# Side-chain changes in a minibinder against ATP synthase subunit delta

The target was ATP synthase subunit delta from Hyphomicrobiales.

Target sequence: MTAGVERDLLGFEALLKESADLNRLVKSPVFSAEEQLNAISALLDKAGISGLAANFMKLAARNRRLFVLPSMIASFRAQVAERRGEQTAEVISASPLSDDHVAALKEALSASTGKTVTVAAHVDPKLLGGLVVKVGSRMIDASLRTKLNSLKFAMKEVG

Starting binder sequence: SPEYRALRRTLEYIRDRLDKRGYSDDQIMRVLVKLAVVFMQNPGISREEMIRRAEIIGEEVKAQ

Here is the predicted structure of the unmutated complex.
């Protein structure tokens, strides 16, 4: 129940952050329920949000409660995070990680744990390369040692 | 981005495979994190090569 609904609600929250027009639609008492319903329905269609999340948002519009969505989504996010036991993973790397690198680590950790993972990235230039990941009491070493082993294999084949 | 959505699907497939083979949750996490590093170092890596590397990494992790 929660995974698809969570994705859709957080997607809508992201749109709220990016659009002053959407915030005005959601929060302003100037709009009628019909105006809000028509506007939100069009937005949901364009965003590809359907099913339970879409029906809920449309119901909120019909009842002139669209303005509560931001706080409700925040509460829902907090409840899901608590149920999943949200994890922070500390990542230490030789150089700054790109957003794509952080995303890859989040995907790997989330796939393995079934939990939502937040990455706290740190740079330690004294590392020879690669990275080390700490999650709770676990430490996963994907550092230069793995890289050196790959080079030894390649040199062995050549020579 | 679309690239790491494909990464997620591949990682989920590998997780399911390792789980069925009796790898512990800790071992699976270690494999998947190391695979993410492989992906970072090889952005064009195919799904098939990721799976092949997962088998190698899995054996290394299990030997520990």
């Amino acid at each position: 129940m929660t995974a698809g609904v969570e994705r859709d609600l957080l997607g809508f929250e992201a749109l709220l952050k990016e659009s002053a027009d959407l915030n005005r639609l959601v929060k302003s008492p100037v709009f009628s329920a019909e105006e809000q319903l028509n506007a939100i329905s069009a937005l949901l269609d364009k965003a590809g949000i359907s099913g339970l999340a879409a029906n809920f948002m449309k119901l909120a519009a019909r009842n002139r409660r669209l303005f509560v969505l931001p706080s409700m989504i925040a509460s829902f996010r907090a409840q899901v995070a608590e149920r999943r036991g949200e994890q922070t993973a500390e990542v230490i790397s030789a150089s700054p990680l790109s957003d794509d690198h952080v995303a890859a680590l989040k995907e790997a950790l989330s796939a393995s744990t079934g939990k939502t993972v937040t990455v706290a990235a740190h740079v330690d230039p004294k590392l020879l390369g690669g990275l080390v990941v700490k999650v709770g009491s676990r430490m996963i070493d994907a550092s230069l040692r793995t890289k050196l082993n790959s080079l030894k294999f390649a040199m062995k084949e050549v020579g | 981005s679309p690239e790491y959505r494909a990464l997620r699907r591949t990682l989920e497939y590998i997780r399911d495979r390792l789980d069925k083979r009796g790898y512990s949750d800790d071992q699976i996490m270690r494999v998947l994190v190391k695979l993410a590093v492989v992906f970072m170092q090889n952005p064009g890596i195919s799904r098939e090569e990721m799976i092949r590397r997962a088998e190698i990494i899995g054996e290394e992790v299990k030997a520990q």

All structures and outcomes described here were computed predictions, and none was measured at the bench.

## Variant 1: V33E

Val33, in the binder's second helix, sat against the target's Leu109, Val133 and Ile140. V33E gave a poorer predicted binder, so the starting design remained the template, the best design so far and the basis for the next change. The variant could not be placed reliably on the target. The likely cause was the cost of burying a carboxylate among hydrocarbon side chains.

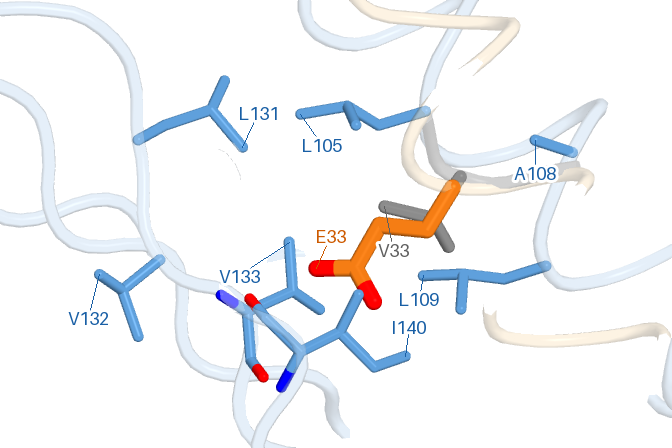
V33E laid onto the template's pose, with the old side chain gray, the new one orange and target residues, including Leu109, Val133 and Ile140, blue. Each close-up shows one of several predicted models, with close polar atoms joined by dashes; some don't hold up in repeat predictions, and the text doesn't count them.

## Variant 2: D26Y

Earlier in the same helix, D26Y replaced an aspartate that formed a salt bridge with the target's Arg138. The predicted effect was positive, and this variant became the template.

Tyr26 lay against Arg138 and hydrogen-bonded to the backbone of target Met139. The binder's Arg30 gave up its own bond to that backbone, and its Met29 lost contact with target Leu109 and Arg138. A ring that could cover the arginine while its hydroxyl reached the strand apparently outweighed these losses.

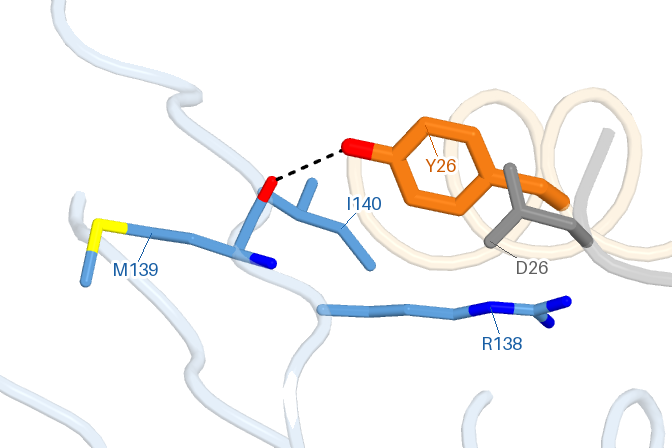
D26Y beside target residues Arg138, Met139 and Ile140.

## Variant 3: R53Q

R53Q altered a third-helix arginine that had no consistent contact with the target. The variant ranked higher and was carried forward.

Gln53 only grazed the target's Asn149 and Phe153, but other contacts appeared: binder Gln41 hydrogen-bonded to target Ser150, and binder Asn42 and Glu49 met Phe153. A shorter, neutral side chain may have let this edge of the binder settle closer.

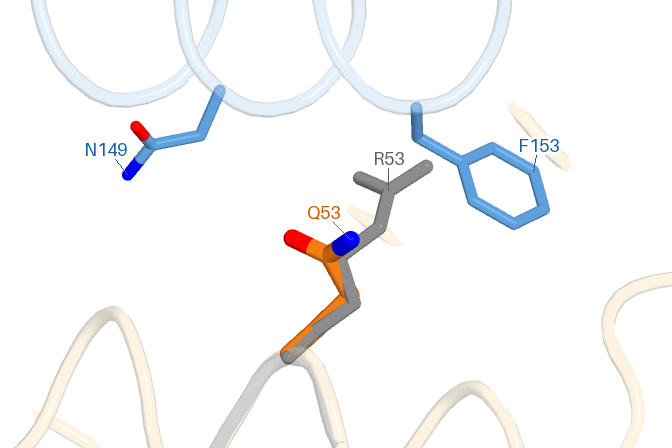
R53Q near target Asn149 and Phe153, with the old binder laid onto the new pose.

## Variant 4: I57Q

One turn further along the binder's third helix, Ile57 brushed the target's Asn149. I57Q was expected to reduce affinity and was not kept. Gln57 found no lasting partner, the bond from binder Gln41 to target Ser150 disappeared, and binder Phe39 came away from target Ala104. These indirect losses suggested that the isoleucine helped support the binder's own helices in a way that a polar residue could not.

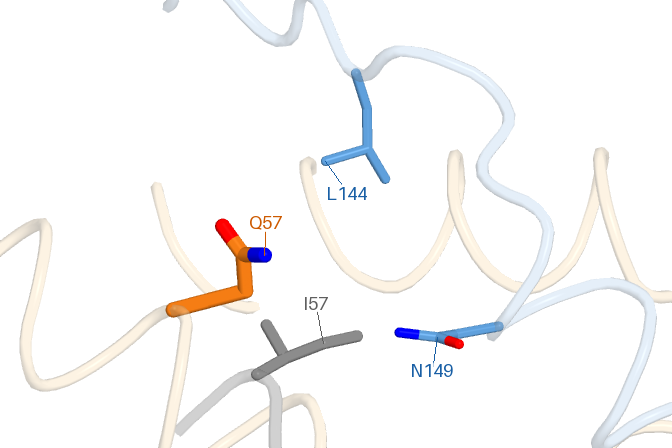
I57Q with target residues Leu144 and Asn149.

## Variant 5: R15L

In the binder's first helix, Arg15 hydrogen-bonded to the backbone of target Ala111, near the end of a helix. With R15L the design ranked far lower, and the template kept its arginine. No dependable bound arrangement emerged. Carbonyls at a helix's C-terminal end make good partners for a positively charged donor, so leucine, whose side chain cannot hydrogen-bond, probably removed an anchor.

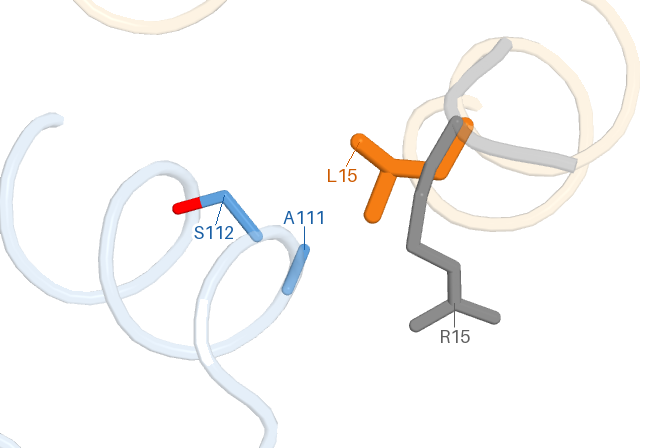
R15L laid onto the template's pose, next to target Ala111 and Ser112.

## Variant 6: I57V

I57V shortened the third-helix isoleucine that lightly touched target Asn149. The predicted effect was neutral, leaving the template unchanged.

Like glutamine, valine made no persistent target contact, and binder Phe39 again left target Ala104, so those losses alone hardly explained the cost of I57Q. This time, however, the bond from binder Gln41 to target Ser150 was not lost. A branched, nonpolar residue seemed sufficient here.

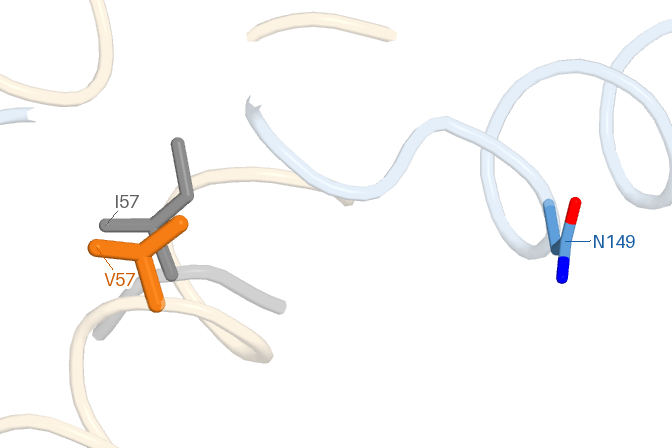
I57V near the target's Asn149.

## Variant 7: M29Y and R30W

M29Y and R30W put aromatic rings at adjacent positions in the second helix. Met29 had rested against the target's Ser112 and Ile140, and Arg30 against Ile140. The pair produced a much poorer predicted binder, and neither change was retained.

The binder no longer had a well-defined position on the target. Rigid rings may have crowded the space between the target's helix and strand, although the damage could not be assigned to either change alone.

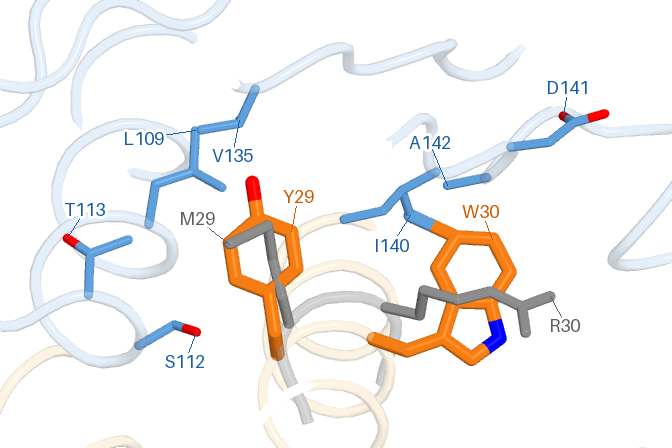
M29Y and R30W among target residues including Leu109, Ser112, Val135 and Ile140.

## Variant 8: M40F

Toward the end of the binder's second helix, Met40 nestled against His101, Ala104 and Leu105 of the target. M40F was inferior by the score, so methionine stayed.

Phe40 reached only His101. Binder Leu32 gained contact with target Ala108, but binder Phe39 and Gln41 parted from target Ala104 and Ser150, respectively. The flexible methionine probably followed this helical surface more closely than a flat ring could.

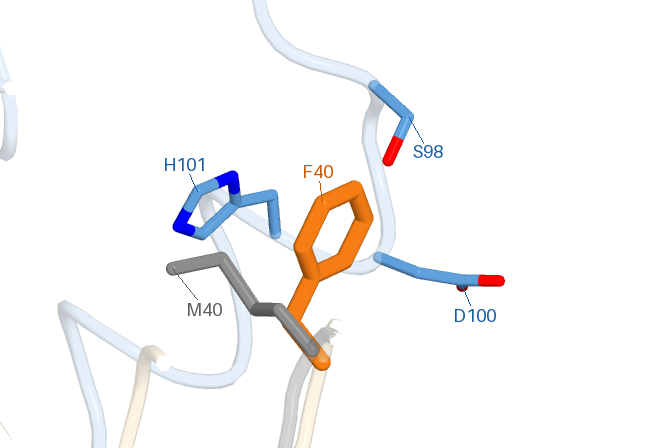
M40F by target Ser98, Asp100 and His101, with the old binder laid onto the new pose.

## Variant 9: Y4M

Near the start of the binder's first helix, Tyr4 hydrogen-bonded to target Asp100 and leaned on Ala103. Y4M was expected to enhance affinity, and it entered the template.

Met4 lay across the target's Ala103 and Glu107, while binder Leu7 lost its contact with Glu107. An exposed hydrogen bond competes with water and often contributes little, so exchanging one for a pliable nonpolar contact may have been favorable.

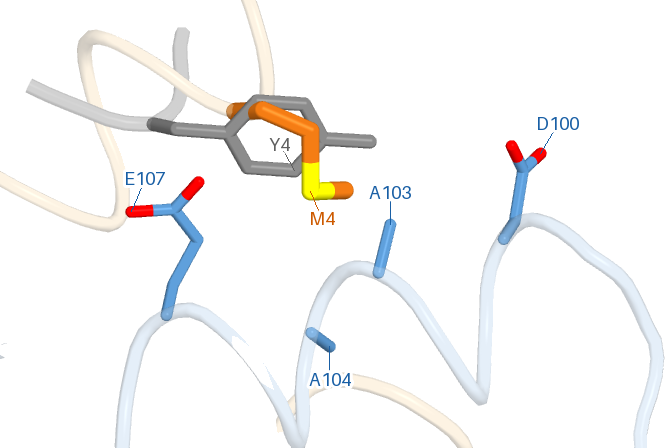
Y4M facing target Asp100, Ala103, Ala104 and Glu107.

## Variant 10: E49D

E49D trimmed a methylene from a third-helix glutamate that, in this template, had no stable target contact. The variant ranked about level and was not adopted. Aspartate did not engage the target either, and preserving the charge at such a position presumably disturbed little.

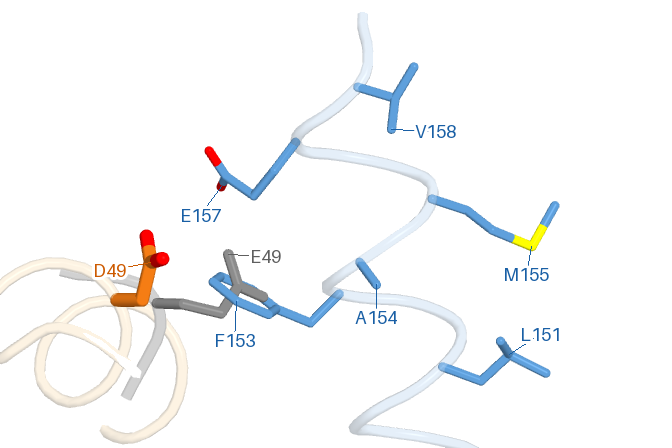
E49D with target residues including Leu151, Phe153 and Glu157.

## Variant 11: R8S

Arg8, in the binder's first helix, stretched along the target's Glu107, Ser110 and Ala111 and formed a salt bridge with Glu107. The predicted effect of R8S was negative, and arginine was retained. Ser8 still hydrogen-bonded to Glu107, but it lacked the charge for a salt bridge and the length to cover the helix. Either shortfall could have contributed.

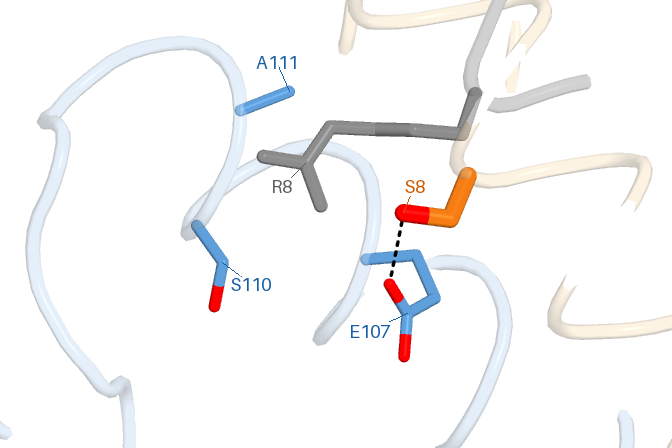
R8S opposite target Glu107, Ser110 and Ala111.

## Variant 12: R8L

R8L replaced the same arginine, with its salt bridge to target Glu107 and its contacts with Ser110 and Ala111. This change was expected to reduce affinity sharply and was discarded.

Unlike the serine variant, this one yielded no trustworthy complex. Leucine offered more nonpolar surface than serine but nothing to pair with a carboxylate, which suggested that a polar link to Glu107 mattered more than bulk.

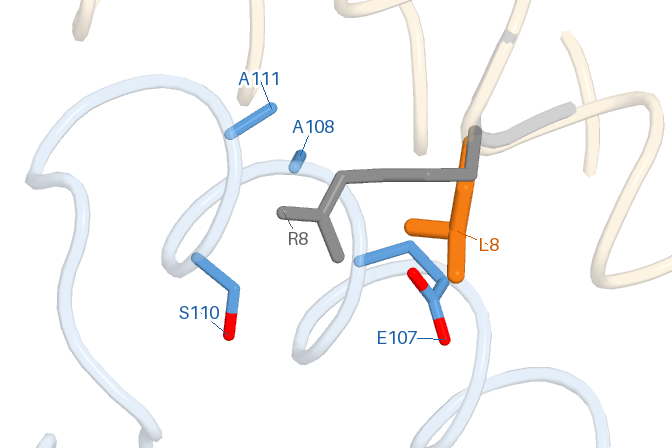
R8L laid onto the template's pose, with target Glu107, Ala108, Ser110 and Ala111.

## Variant 13: M29N

M29N put a short amide in place of the second-helix methionine that spanned target Ser112 and Ile140. It ranked far below the template, which stayed as it was. The binder's placement became uncertain, so no new contacts could be assigned. Asparagine was probably too short to fill the space and too polar to shed its water beside Ile140.

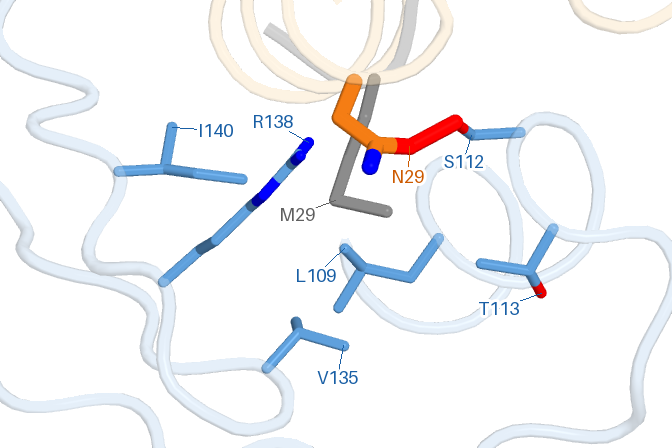
M29N amid target residues including Leu109, Ser112, Val135 and Ile140.

## Variant 14: F39D

The binder's Phe39, late in the second helix, covered target Ala104. F39D was greatly inferior by the score and went no further.

Asp39 scarcely reached Ala104. Contacts gained elsewhere did not compensate, although binder Met29, Ala36 and Gln53 met target Leu109, Ala104 and Phe153, respectively. The penalty probably reflected placing a charge in nonpolar surroundings, and perhaps also losing the ring's support for the binder's fold.

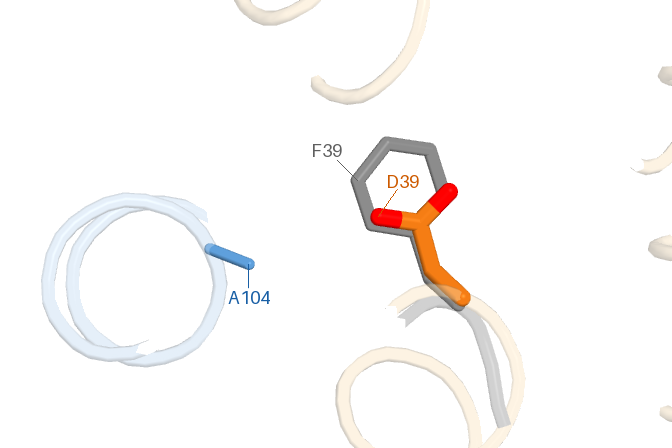
F39D next to the target's Ala104.

## Variant 15: E3K and D19R

E3K and D19R reversed charges at opposite ends of the first helix, where neither acidic residue had a regular partner on the target. The result was a better predicted binder, and both changes joined the template.

Lys3 remained unengaged, Arg19 skimmed target Ser112, and binder Leu32 picked up target Ala108. These modest contacts did not clearly explain the gain. The added positive charge may have helped, but neither change was tested alone.

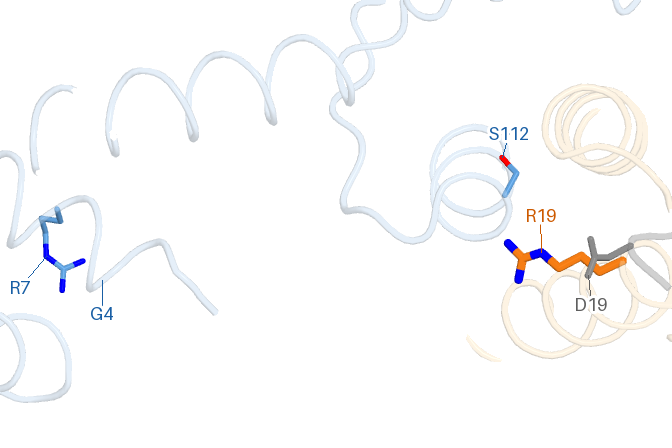
D19R with the target's Gly4, Arg7 and Ser112.

## Variant 16: G44S

G44S added a small side chain in the loop between the binder's second and third helices, where glycine made no sustained target contact. Predicted affinity was essentially unchanged, and the template kept glycine. Serine formed no steady contact either, and the loop apparently accommodated both residues.

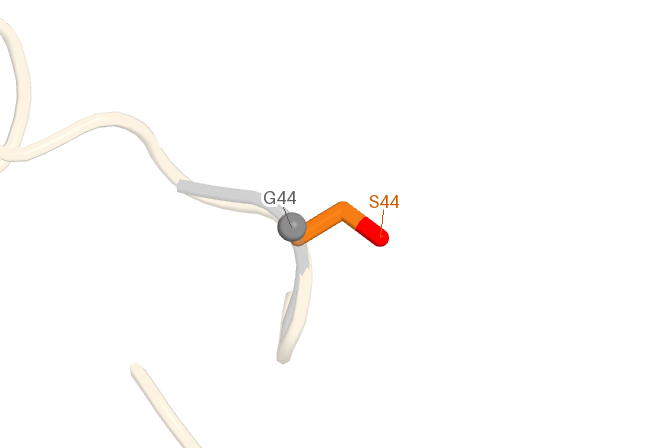
G44S, with no target residue close enough to be drawn.

## Variant 17: L7I and V33F

L7I altered a first-helix leucine that touched target Ala104, while V33F enlarged the second-helix valine seated on target Leu109 and Ile140. Their joint predicted effect was strongly negative, and both were dropped.

No convincing docked structure resulted. A phenyl ring overfilling the valine's place was a plausible cause, but isoleucine's branching near the backbone could also have disturbed the first helix, and this variant did not separate the two.

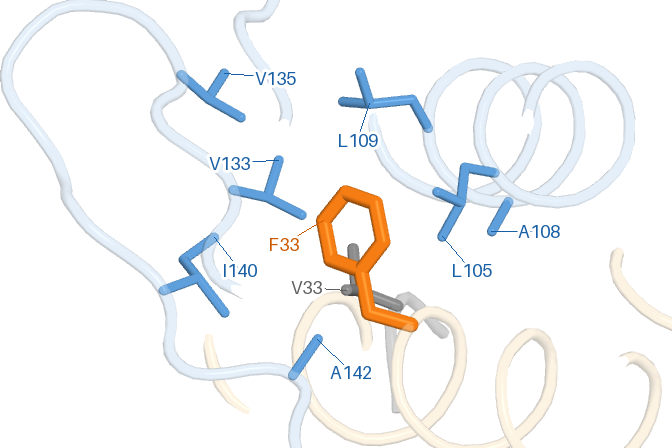
V33F among target residues including Leu105, Leu109, Val133 and Ile140.

## Variant 18: K34N

Lys34, in the binder's second helix, hydrogen-bonded to the backbone of target Asp141. K34N was comparable to the template by the score and was not carried forward.

Asn34 instead rested against target Arg145, which also formed a salt bridge with binder Glu60. The binder's Val37 and Asn42 gained contacts with target Thr146 and Phe153, respectively. These additions may have roughly balanced the lost backbone bond.

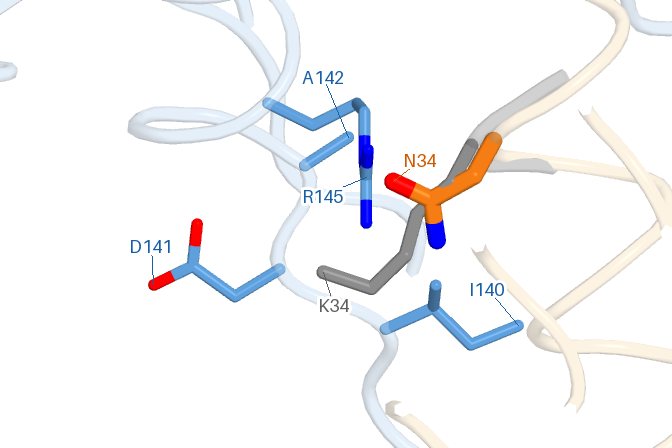
K34N alongside target Ile140, Asp141, Ala142 and Arg145.

## Variant 19: R30D and L32F

R30D and L32F both fell in the second helix, where Arg30 lay on target Ile140 and Leu32 on target Ala108, Ala111 and Ser112. The variant ranked about the same, so the template stood.

The binder shifted on the target, with Asp30 making only glancing contact with Ile140 and Phe32 keeping the leucine's partners. Binder Leu11 gained target Ala111, binder Val33 exchanged target Leu109 for Val133, and binder Ala36 lost target Leu105. The interface seemed to absorb the pair by repacking, though one change could have masked the other.

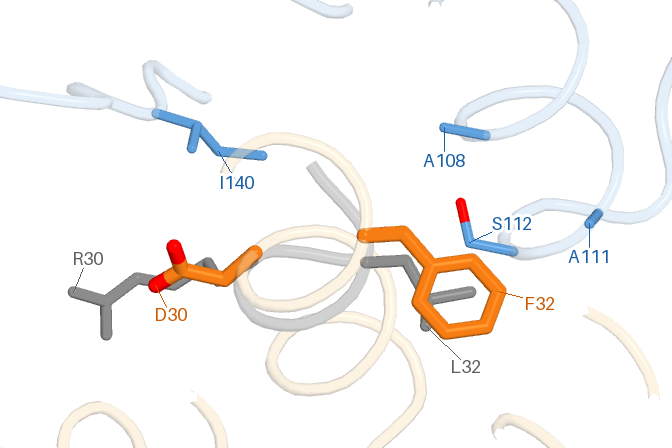
L32F and R30D with target Ala108, Ala111, Ser112 and Ile140.

## The best design and what the target favored

The best design was variant 15, which carried E3K, Y4M, D19R, D26Y and R53Q. It ranked far higher than the start, and its interface was predicted with confidence.

Final binder sequence: SPKMRALRRTLEYIRDRLRKRGYSDYQIMRVLVKLAVVFMQNPGISREEMIRQAEIIGEEVKAQ

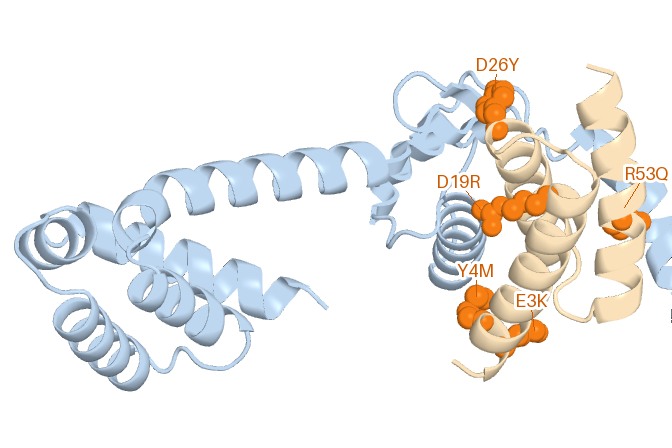
The whole final complex, with the target pale blue, the binder pale orange and the side chains that differ from the start as orange spheres.

The predictions favored a nonpolar face on the binder's second helix, fitted to the target helix running from His101 to Ser112 and to the neighboring strands. Binder Met29 and Val33 both met target Leu109 and Ile140, while binder Leu32, Ala36, Phe39 and Met40 followed the target helix and binder Val37 reached target Leu144. Polar or charged replacements at 29, 33 and 39 all ranked lower. Extra bulk brought no evident reward: phenylalanine was inferior to methionine at 40, paired changes with rings at 29 and 30 or at 33 ranked far lower, and the pair with a ring at 32 only broke even.

Around that center, the predictions favored specific polar partners. Binder Arg8 paired with target Glu107, and binder Arg15 bonded to the backbone of target Ala111, with leucine a very costly substitute for either. Tyrosine was preferred to aspartate at 26, where it covered target Arg138 and reached the Met139 backbone. Other hydrogen bonds appeared dispensable, since Lys34 could be exchanged without penalty and methionine outranked tyrosine at binder position 4.

At the binder's margins, the predictions preferred glutamine to arginine at 53, isoleucine or valine to glutamine at 57, and Lys3 with Arg19 to the original acidic pair. Above all, they favored keeping the nonpolar face snug and free of charge, with the arginines at 8 and 15 holding the target helix beside it.